The target, a TetR family transcriptional regulator from Bacillaceae, had this sequence: MSNHTKQRTTQFIMKALLDLLAEKPFSAITVNDICDKSMIHRSTFYRYYDDKYDLFNQVISIIGHTLYERALSRQTNRTLFEELIEYVDENRALFLNVTVNNENADLYNELIKMSSQILFENAQTMDDALSRKIHQSPYPKILCDFYSSGLIEVLKQWINKNYDYSKEKLVEILNELLS

The starting design, a minibinder of 67 residues, had this one: SESTLKRLIRQLLRFGAEKYKEARDSGNKRRPSSVNALIFFFLFLALELFDEEEFEEALDEVEEIIS

Computed backbone of the complex, before any changes:
């Protein structure tokens, strides 16, 4: 099989996953869905990829390269920030289905763990209201988990437009709750 | 004067960048999908919640860690 045939086949498979991600979250996409969309047999899929997560990582790299290329070729009157916002807005379903709507328990558990660890470390070194509350608590680990779980869930809901607040109002509300 | 929420998000971005660097440098084959999704989630949060100056400062910090 030539390099050109391999390149065309993998491009079809990646395109199939990108098209599916515009429609539904990654957690809901099966290898069969990908094979059906790209019109290949499962044996062809497994020739190139170990599983759907292997393909997902390569698609993520392509999205990153697309962002980089848009940044390099942007109009002189646009900043990197403006280009990234426009690209995300044009492809919002894709980004939601890769991140927020990707209801992979491992992703959300990791986000909560990272947030809880940061809150716990901040309680040792910082003197803001939340850090003082956690530091003075007889149950600091539970507080970190409690605040982190609530924070991550609220951010998820807001990004999904399940709240009708501006970003400025959301920041105000969350800063109040975290004080 | 940085809000508590925005400071936490910057810390999450830094932590994610450090985990990405560790995975890249260690050659651990198991980790890329969850790390990539974490980084994209933090990037998405930063784009949605930060102004341009805040975003570029956070991105500079991430690039410094990864470089």
């Amino acid at each position: 099989m030539s390099n050109h045939t391999k390149q065309r086949t993998t491009q079809f498979i990646m395109k199939a996953l990108l098209d599916l991600l515009a429609e539904k979250p990654f957690s809901a996409i099966t290898v069969n869905d990908i094979c059906d969309k790209s019109m290949i047999h499962r044996s062809t899929f497994y020739r190139y990829y170990d599983d759907k997560y292997d393909l997902f990582n390569q698609v993520i790299s392509i999205i990153g390269h697309t962002l980089y290329e848009r940044a390099l070729s942007r109009q002189t009157n646009r900043t990197l920030f403006e280009e990234l916002i426009e690209y995300v807005d044009e492809n919002r379903a894709l980004f939601l289905n890769v991140t927020v709507n990707n209801e992979n328990a491992d992703l959300y558990n990791e986000l909560i763990k990272m947030s809880s660890q940061i809150l716990f470390e901040n309680a040792q070194t910082m003197d803001d209201a939340l850090s003082r509350k956690i530091h003075q608590s007889p149950y600091p680990k539970i507080l970190c988990d409690f605040y982190s779980s609530g924070l991550i869930e609220v951010l998820k809901q807001w990004i999904n437009k399940n709240y009708d607040y501006s970003k400025e109002k959301l920041v105000e509300i969350l800063n109040e709750l975290l004080s | 004067s940085e809000s508590t929420l925005k400071r936490l998000i910057r810390q999450l971005l830094r932590f994610g960048a450090e985990k990405y660097k560790e995975a890249r440098d260690s050659g651990n084959k198991r980790r890329p999908s969850s790390v990539n999704a974490l980084i994209f989630f933090f990037l998405f949060l930063a784009l949605e919640l930060f102004d341009e100056e805040e975003f570029e400062e956070a991105l500079d910090e991430v690039e410094e860690i990864i470089s």

Let's begin with the site, which was mostly helical and largely hydrophobic. The binder's first helix lay against the target's Met114, Ile118 and Leu178, with polar links to Asn122, Asp128 and Asn175. Its second helix ran from the target's Tyr53 past Leu111 to Trp158 and Ile159, and its third met the target around Phe81. All the structures and changes in binding that follow were computed, and none was checked by experiment. Each trial was made on the best design so far, which we'll call the reference, and compared with it.

Trial 1 combined L43S and L45R, and was predicted to impair binding severely. Binder Leu43 had no consistent partner, but Leu45 had rested against the target's Leu155 and Ile159. The variant could not be placed reliably. Burying a charge among those hydrophobic side chains was a likely cause, though the serine may have contributed.

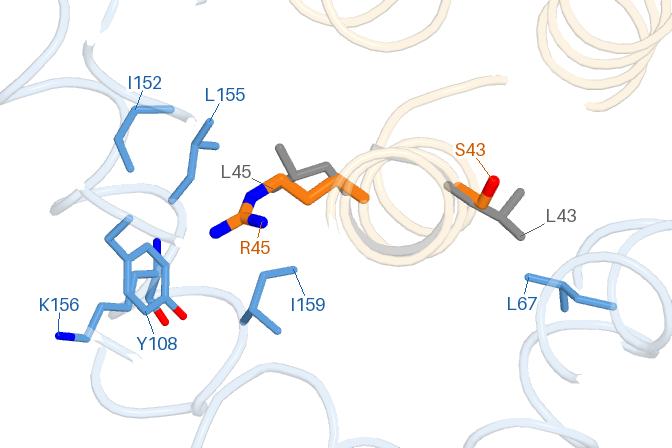
L45R and L43S, with old side chains in gray, new ones in orange and target residues, including Leu155 and Ile159, in blue. Dashes in these pictures mark polar contacts in a single prediction; a bond that most other predictions lack is treated as absent in the text.

In trial 2, R7I was predicted to impair binding. The arginine had lain against target Met126 and formed a salt bridge with Asp128. Isoleucine cannot pair with a carboxylate, which may explain the result, although the variant's position was too uncertain to show new contacts.

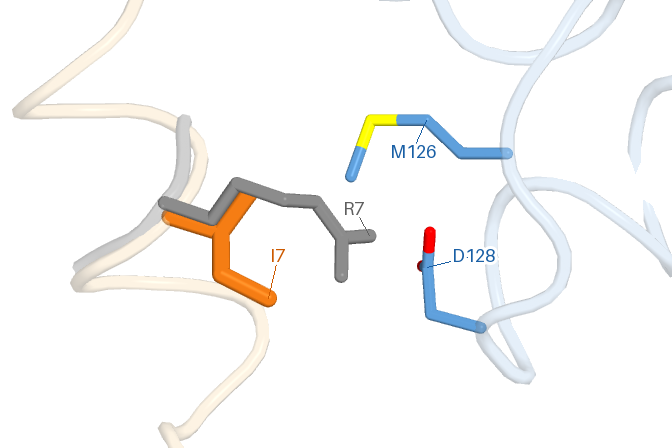
R7I beside the target's Met126 and Asp128.

Trial 3, L38V, was predicted to improve binding and became the reference. Leucine had touched the target's Leu107, Glu110, Leu111 and Met114, and valine kept all but Leu107. Elsewhere, binder Leu49 gained target Lys167, while binder Leu8 and Phe42 lost some contact. Perhaps a shorter side chain let the helix sit more comfortably, but the contacts alone did not explain the gain.

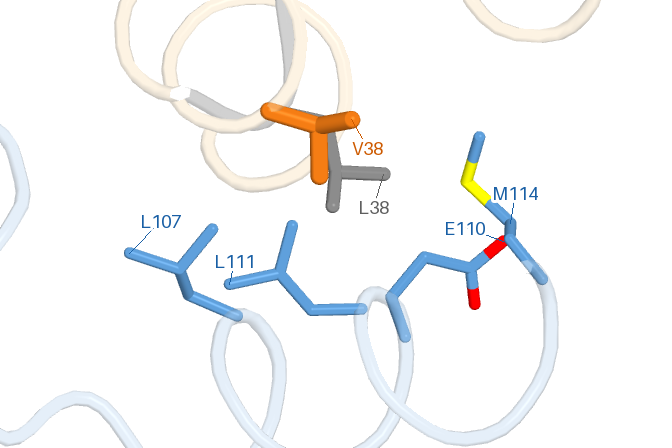
L38V with the target's Leu107, Glu110, Leu111 and Met114.

Trial 4 paired F44L with E52L, and binding was predicted to be greatly impaired. Binder Phe44 had nestled among the target's Val88, Arg92, Phe95, Leu96 and Ile159, while binder Glu52 had hydrogen-bonded to target Thr79. No dependable arrangement emerged for the variant. A less completely filled pocket, the missing hydrogen bond or both could have been responsible.

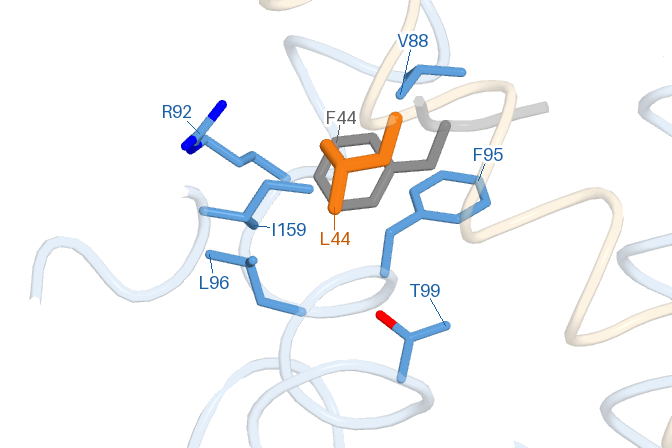
F44L among target residues including Val88, Phe95 and Leu96.

L45T and D51T, in trial 5, were predicted to impair binding. Threonine at binder position 45 still reached target Leu155 but lost Ile159, while position 51 only grazed the target before and after. As in the first trial, this suggested a need for a full hydrophobic side chain at 45, without isolating it.

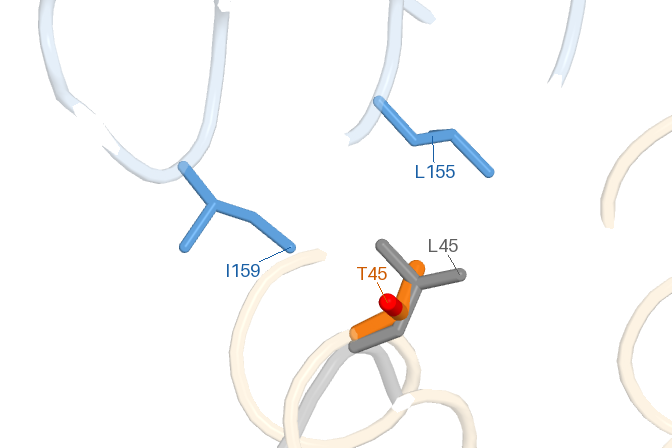
L45T next to the target's Leu155 and Ile159.

Trial 6 brought F15L and V35Y, which were predicted to improve binding greatly, and both were carried forward. At binder position 15, leucine kept target Met114 and exchanged Gln117 for the hydrophobic Ile118. At 35, valine had lacked a steady partner, whereas the longer tyrosine reached target Glu110. Either substitution could have helped, so we cannot divide the credit.

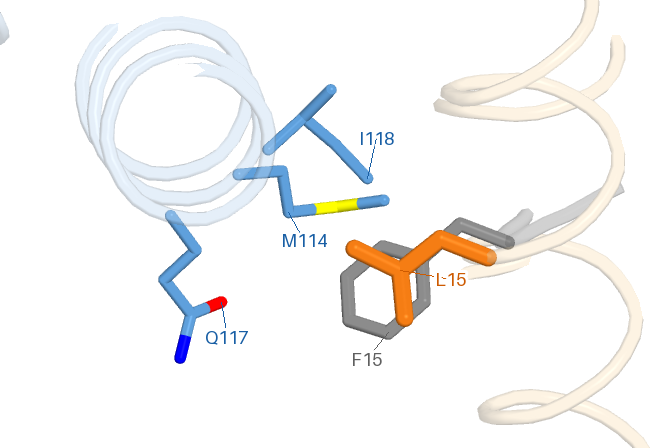
F15L with the target's Met114, Gln117 and Ile118.

In trial 7, L47F was predicted to impair binding sharply. Both side chains met the target's Phe81, Leu84, Ile85 and Val88, so the partners offered no explanation. Possibly the large, flat ring fitted this hollow less well than branched leucine.

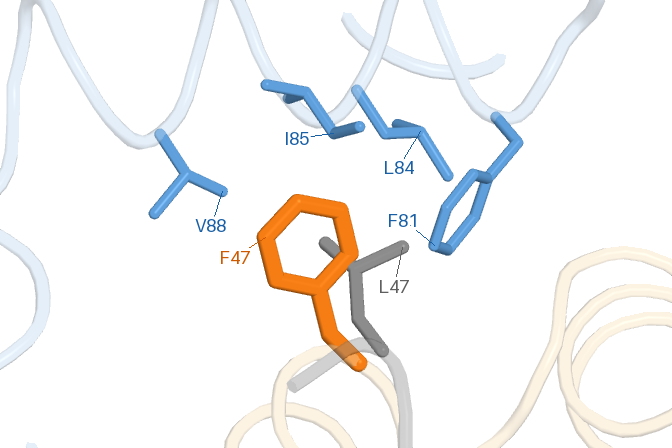
L47F against the target's Phe81, Leu84, Ile85 and Val88.

With V38A, trial 8 left predicted binding essentially unchanged, and valine stayed. Alanine retained target Met114 and gave up Leu111. Taken with L38V, this suggested that binder position 38 preferred something smaller than leucine, and that its reach mattered little.

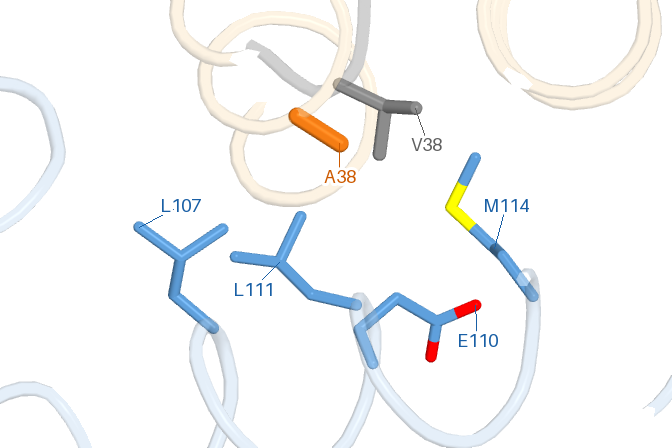
V38A near target residues including Leu111 and Met114.

Trial 9 introduced T4Y and G16W, together predicted to impair binding. Binder Thr4 had touched target Leu178 and made a backbone hydrogen bond to Asn175. Tyrosine instead engaged the target's Asn122, Asp128 and Leu130, and the salt bridge from binder Arg7 disappeared. Tryptophan at 16, like glycine, only brushed target Met114. The new contacts apparently did not repay the disturbance to the first helix.

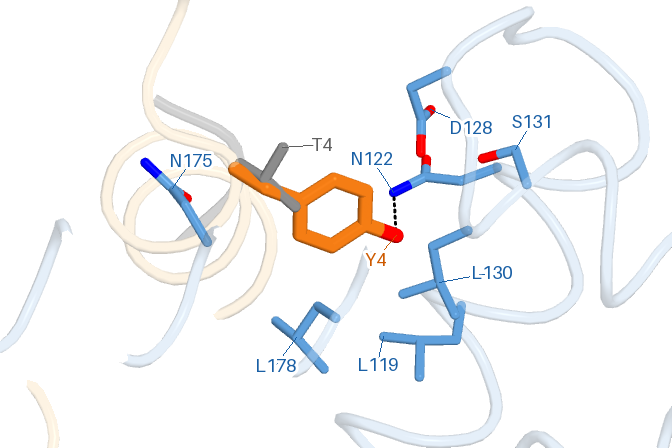
T4Y with target residues including Asn122, Asp128, Asn175 and Leu178.

Trial 10, L47A, was predicted to impair binding heavily. Where leucine had engaged the target's Phe81, Leu84, Ile85 and Val88, alanine scarcely reached Phe81 and Ile85, probably leaving a gap. Since phenylalanine had also fared badly, this patch seemed to select for size and shape as well as hydrophobicity.

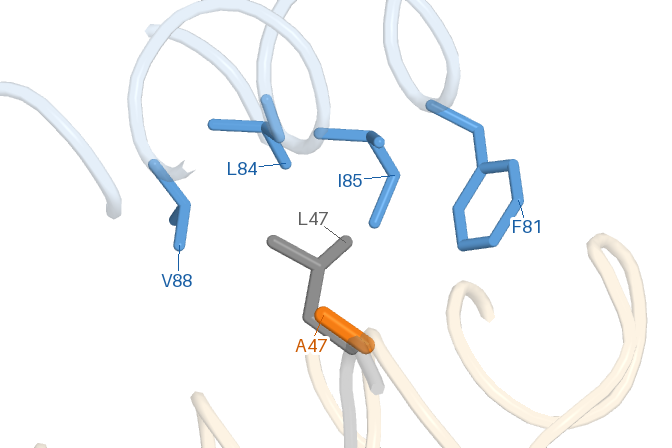
L47A facing the target's Phe81, Leu84, Ile85 and Val88.

For trial 11, R7F with L12T, the prediction was strongly impaired binding. The pair removed the charge that had met target Asp128 and put a small polar residue where leucine had contacted the target's Met114, Ser115 and Ile118. Both were plausible costs, but the variant had no trustworthy placement, and their shares remained unknown.

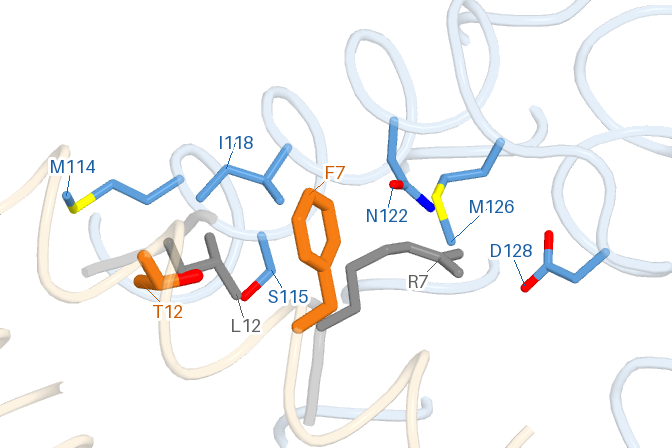
L12T and R7F with target residues including Met114, Ile118, Met126 and Asp128.

Trial 12 made the substitution S34L, which was predicted to improve binding and gave us a new reference. Serine had only skimmed target Asn57, whereas leucine lay against the target's Asp106, Leu107 and Glu110. Hydrogen bonds also appeared from binder Tyr35 to target Glu110 and from binder Asn36 to target Asn57. Leucine probably covered otherwise unused surface, and its preference for helices may have steadied its neighbors.

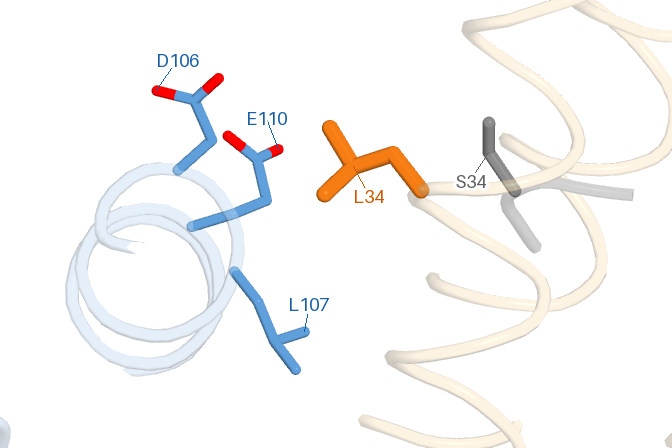
S34L beside the target's Asp106, Leu107 and Glu110.

Q11V, in trial 13, was predicted to impair binding. Valine preserved the contact with target Ile118 but lost the hydrogen bond to Asn122. Glutamine seemed to suit this spot because its carbon stem could meet a hydrophobic neighbor while its amide reached a polar one.

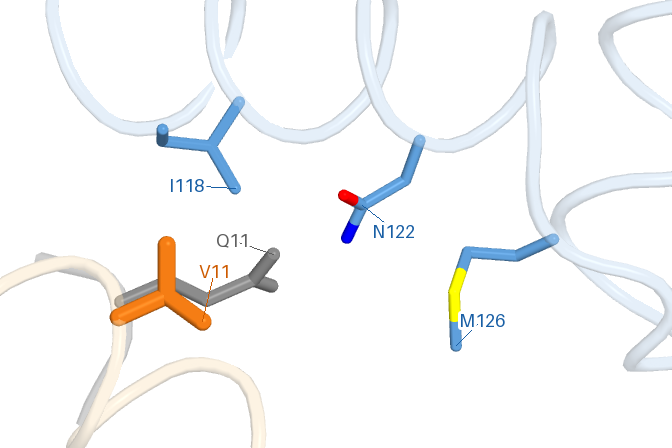
Q11V with the target's Ile118, Asn122 and Met126.

In trial 14, L49I made no appreciable difference to predicted binding, so the reference kept leucine. Isoleucine held on to target Trp158 but lost Lys167, suggesting that the lysine contact was dispensable.

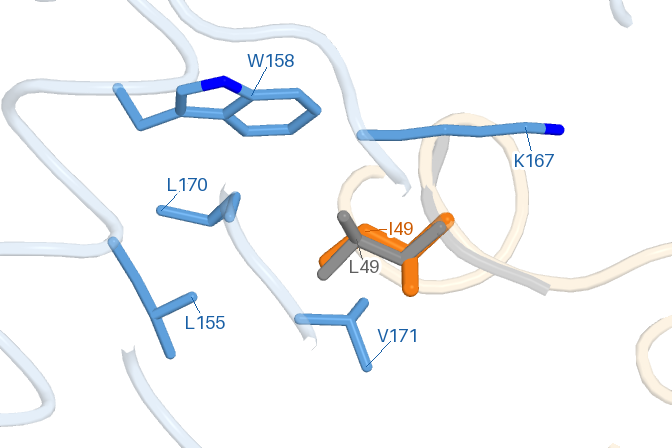
L49I near target residues including Trp158 and Lys167.

Trial 15, Y35W, was predicted to impair binding. Both rings lay against the target's Glu110 and Met114, but only tyrosine hydrogen-bonded to the glutamate. Binder Leu34 also lost touch with that residue. The hydroxyl was probably worth more here than extra aromatic surface.

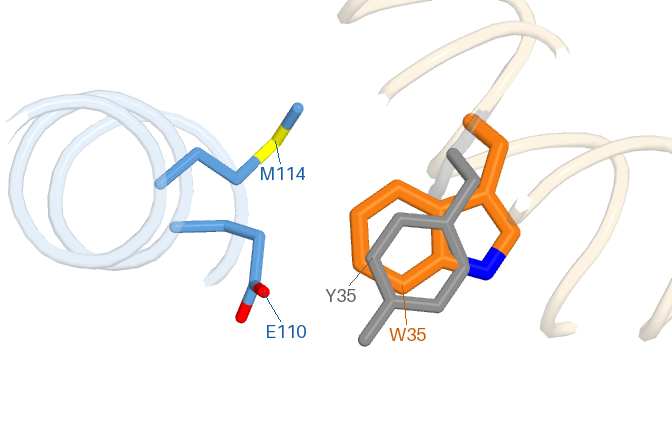
Y35W alongside the target's Glu110 and Met114.

Trial 16 joined F40E to F41M and was predicted to impair binding markedly. Methionine at binder position 41 kept the target's Thr99, Val100 and Leu111. At 40, phenylalanine had pressed against the target's Phe56 and Ile60, while glutamate made only glancing contact. A charge facing hydrophobic surface was a plausible cost, although neither substitution was tested alone.

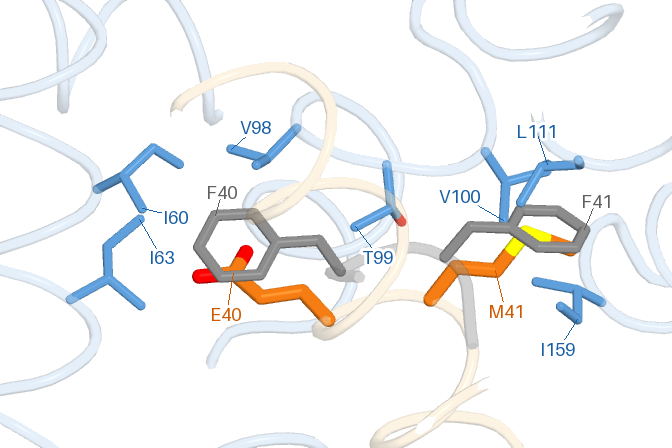
F41M and F40E with target residues including Ile60, Thr99, Val100 and Leu111.

In trial 17, G16L was predicted to impair binding greatly. Leucine made fuller contact with target Met114 than glycine had, yet binder Ser3 and Thr4 lost their hydrogen bonds to target Asn175. Added bulk may have displaced the first helix. The earlier variant carrying G16W had also lost contacts there, though its milder outcome, in company with T4Y, argued against a simple rule of size.

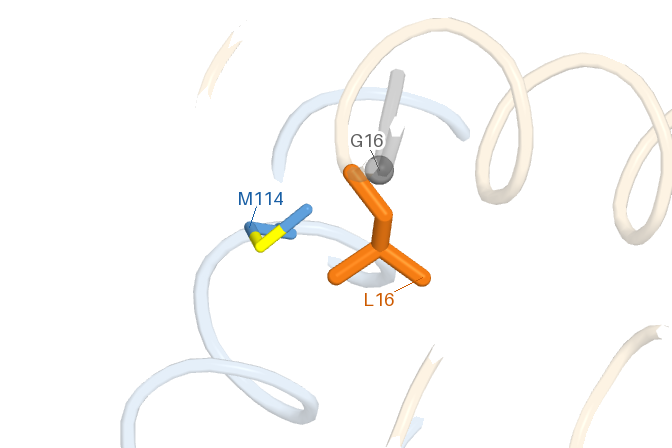
G16L next to the target's Met114.

The best design overall was therefore the one from trial 12. It carried F15L, S34L, V35Y and L38V, and was predicted to bind far better than the start, with a confidently modelled interface.

Its sequence was: SESTLKRLIRQLLRLGAEKYKEARDSGNKRRPSLYNAVIFFFLFLALELFDEEEFEEALDEVEEIIS

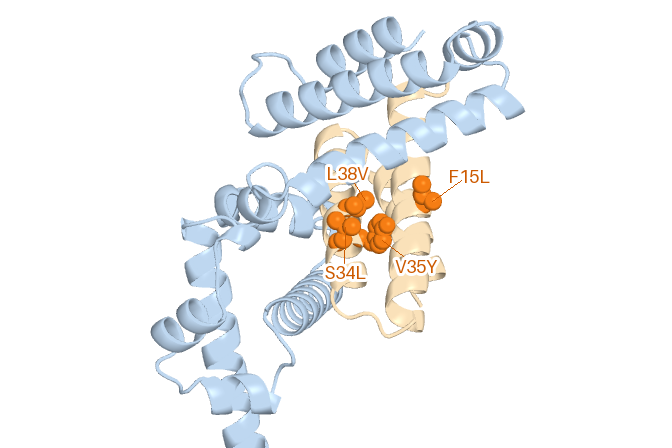
The whole final complex, with the target in pale blue, the binder in pale orange and side chains that differ from the start as orange spheres.

So what did this target want from a binder? The predictions favored a well-fitted hydrophobic face on the binder's second helix. Leu47 was the clearest case, tolerating neither alanine nor phenylalanine. Paired substitutions supported keeping Phe40, Phe41, Phe44 and Leu45, with less certainty about each. The same helix did best with leucine at 34, a hydrogen-bonding tyrosine at 35 and valine or alanine at 38, while 49 accepted leucine or isoleucine.

On the binder's first helix, the predictions favored arginine at 7 for target Asp128, glutamine at 11 for target Asn122 and glycine at 16, with leucines at 12 and 15 supported only by paired substitutions. They argued against putting charges into the hydrophobic face, trading matched polar groups for hydrophobic ones, and adding bulk that cost the first helix its hold near target Asn175.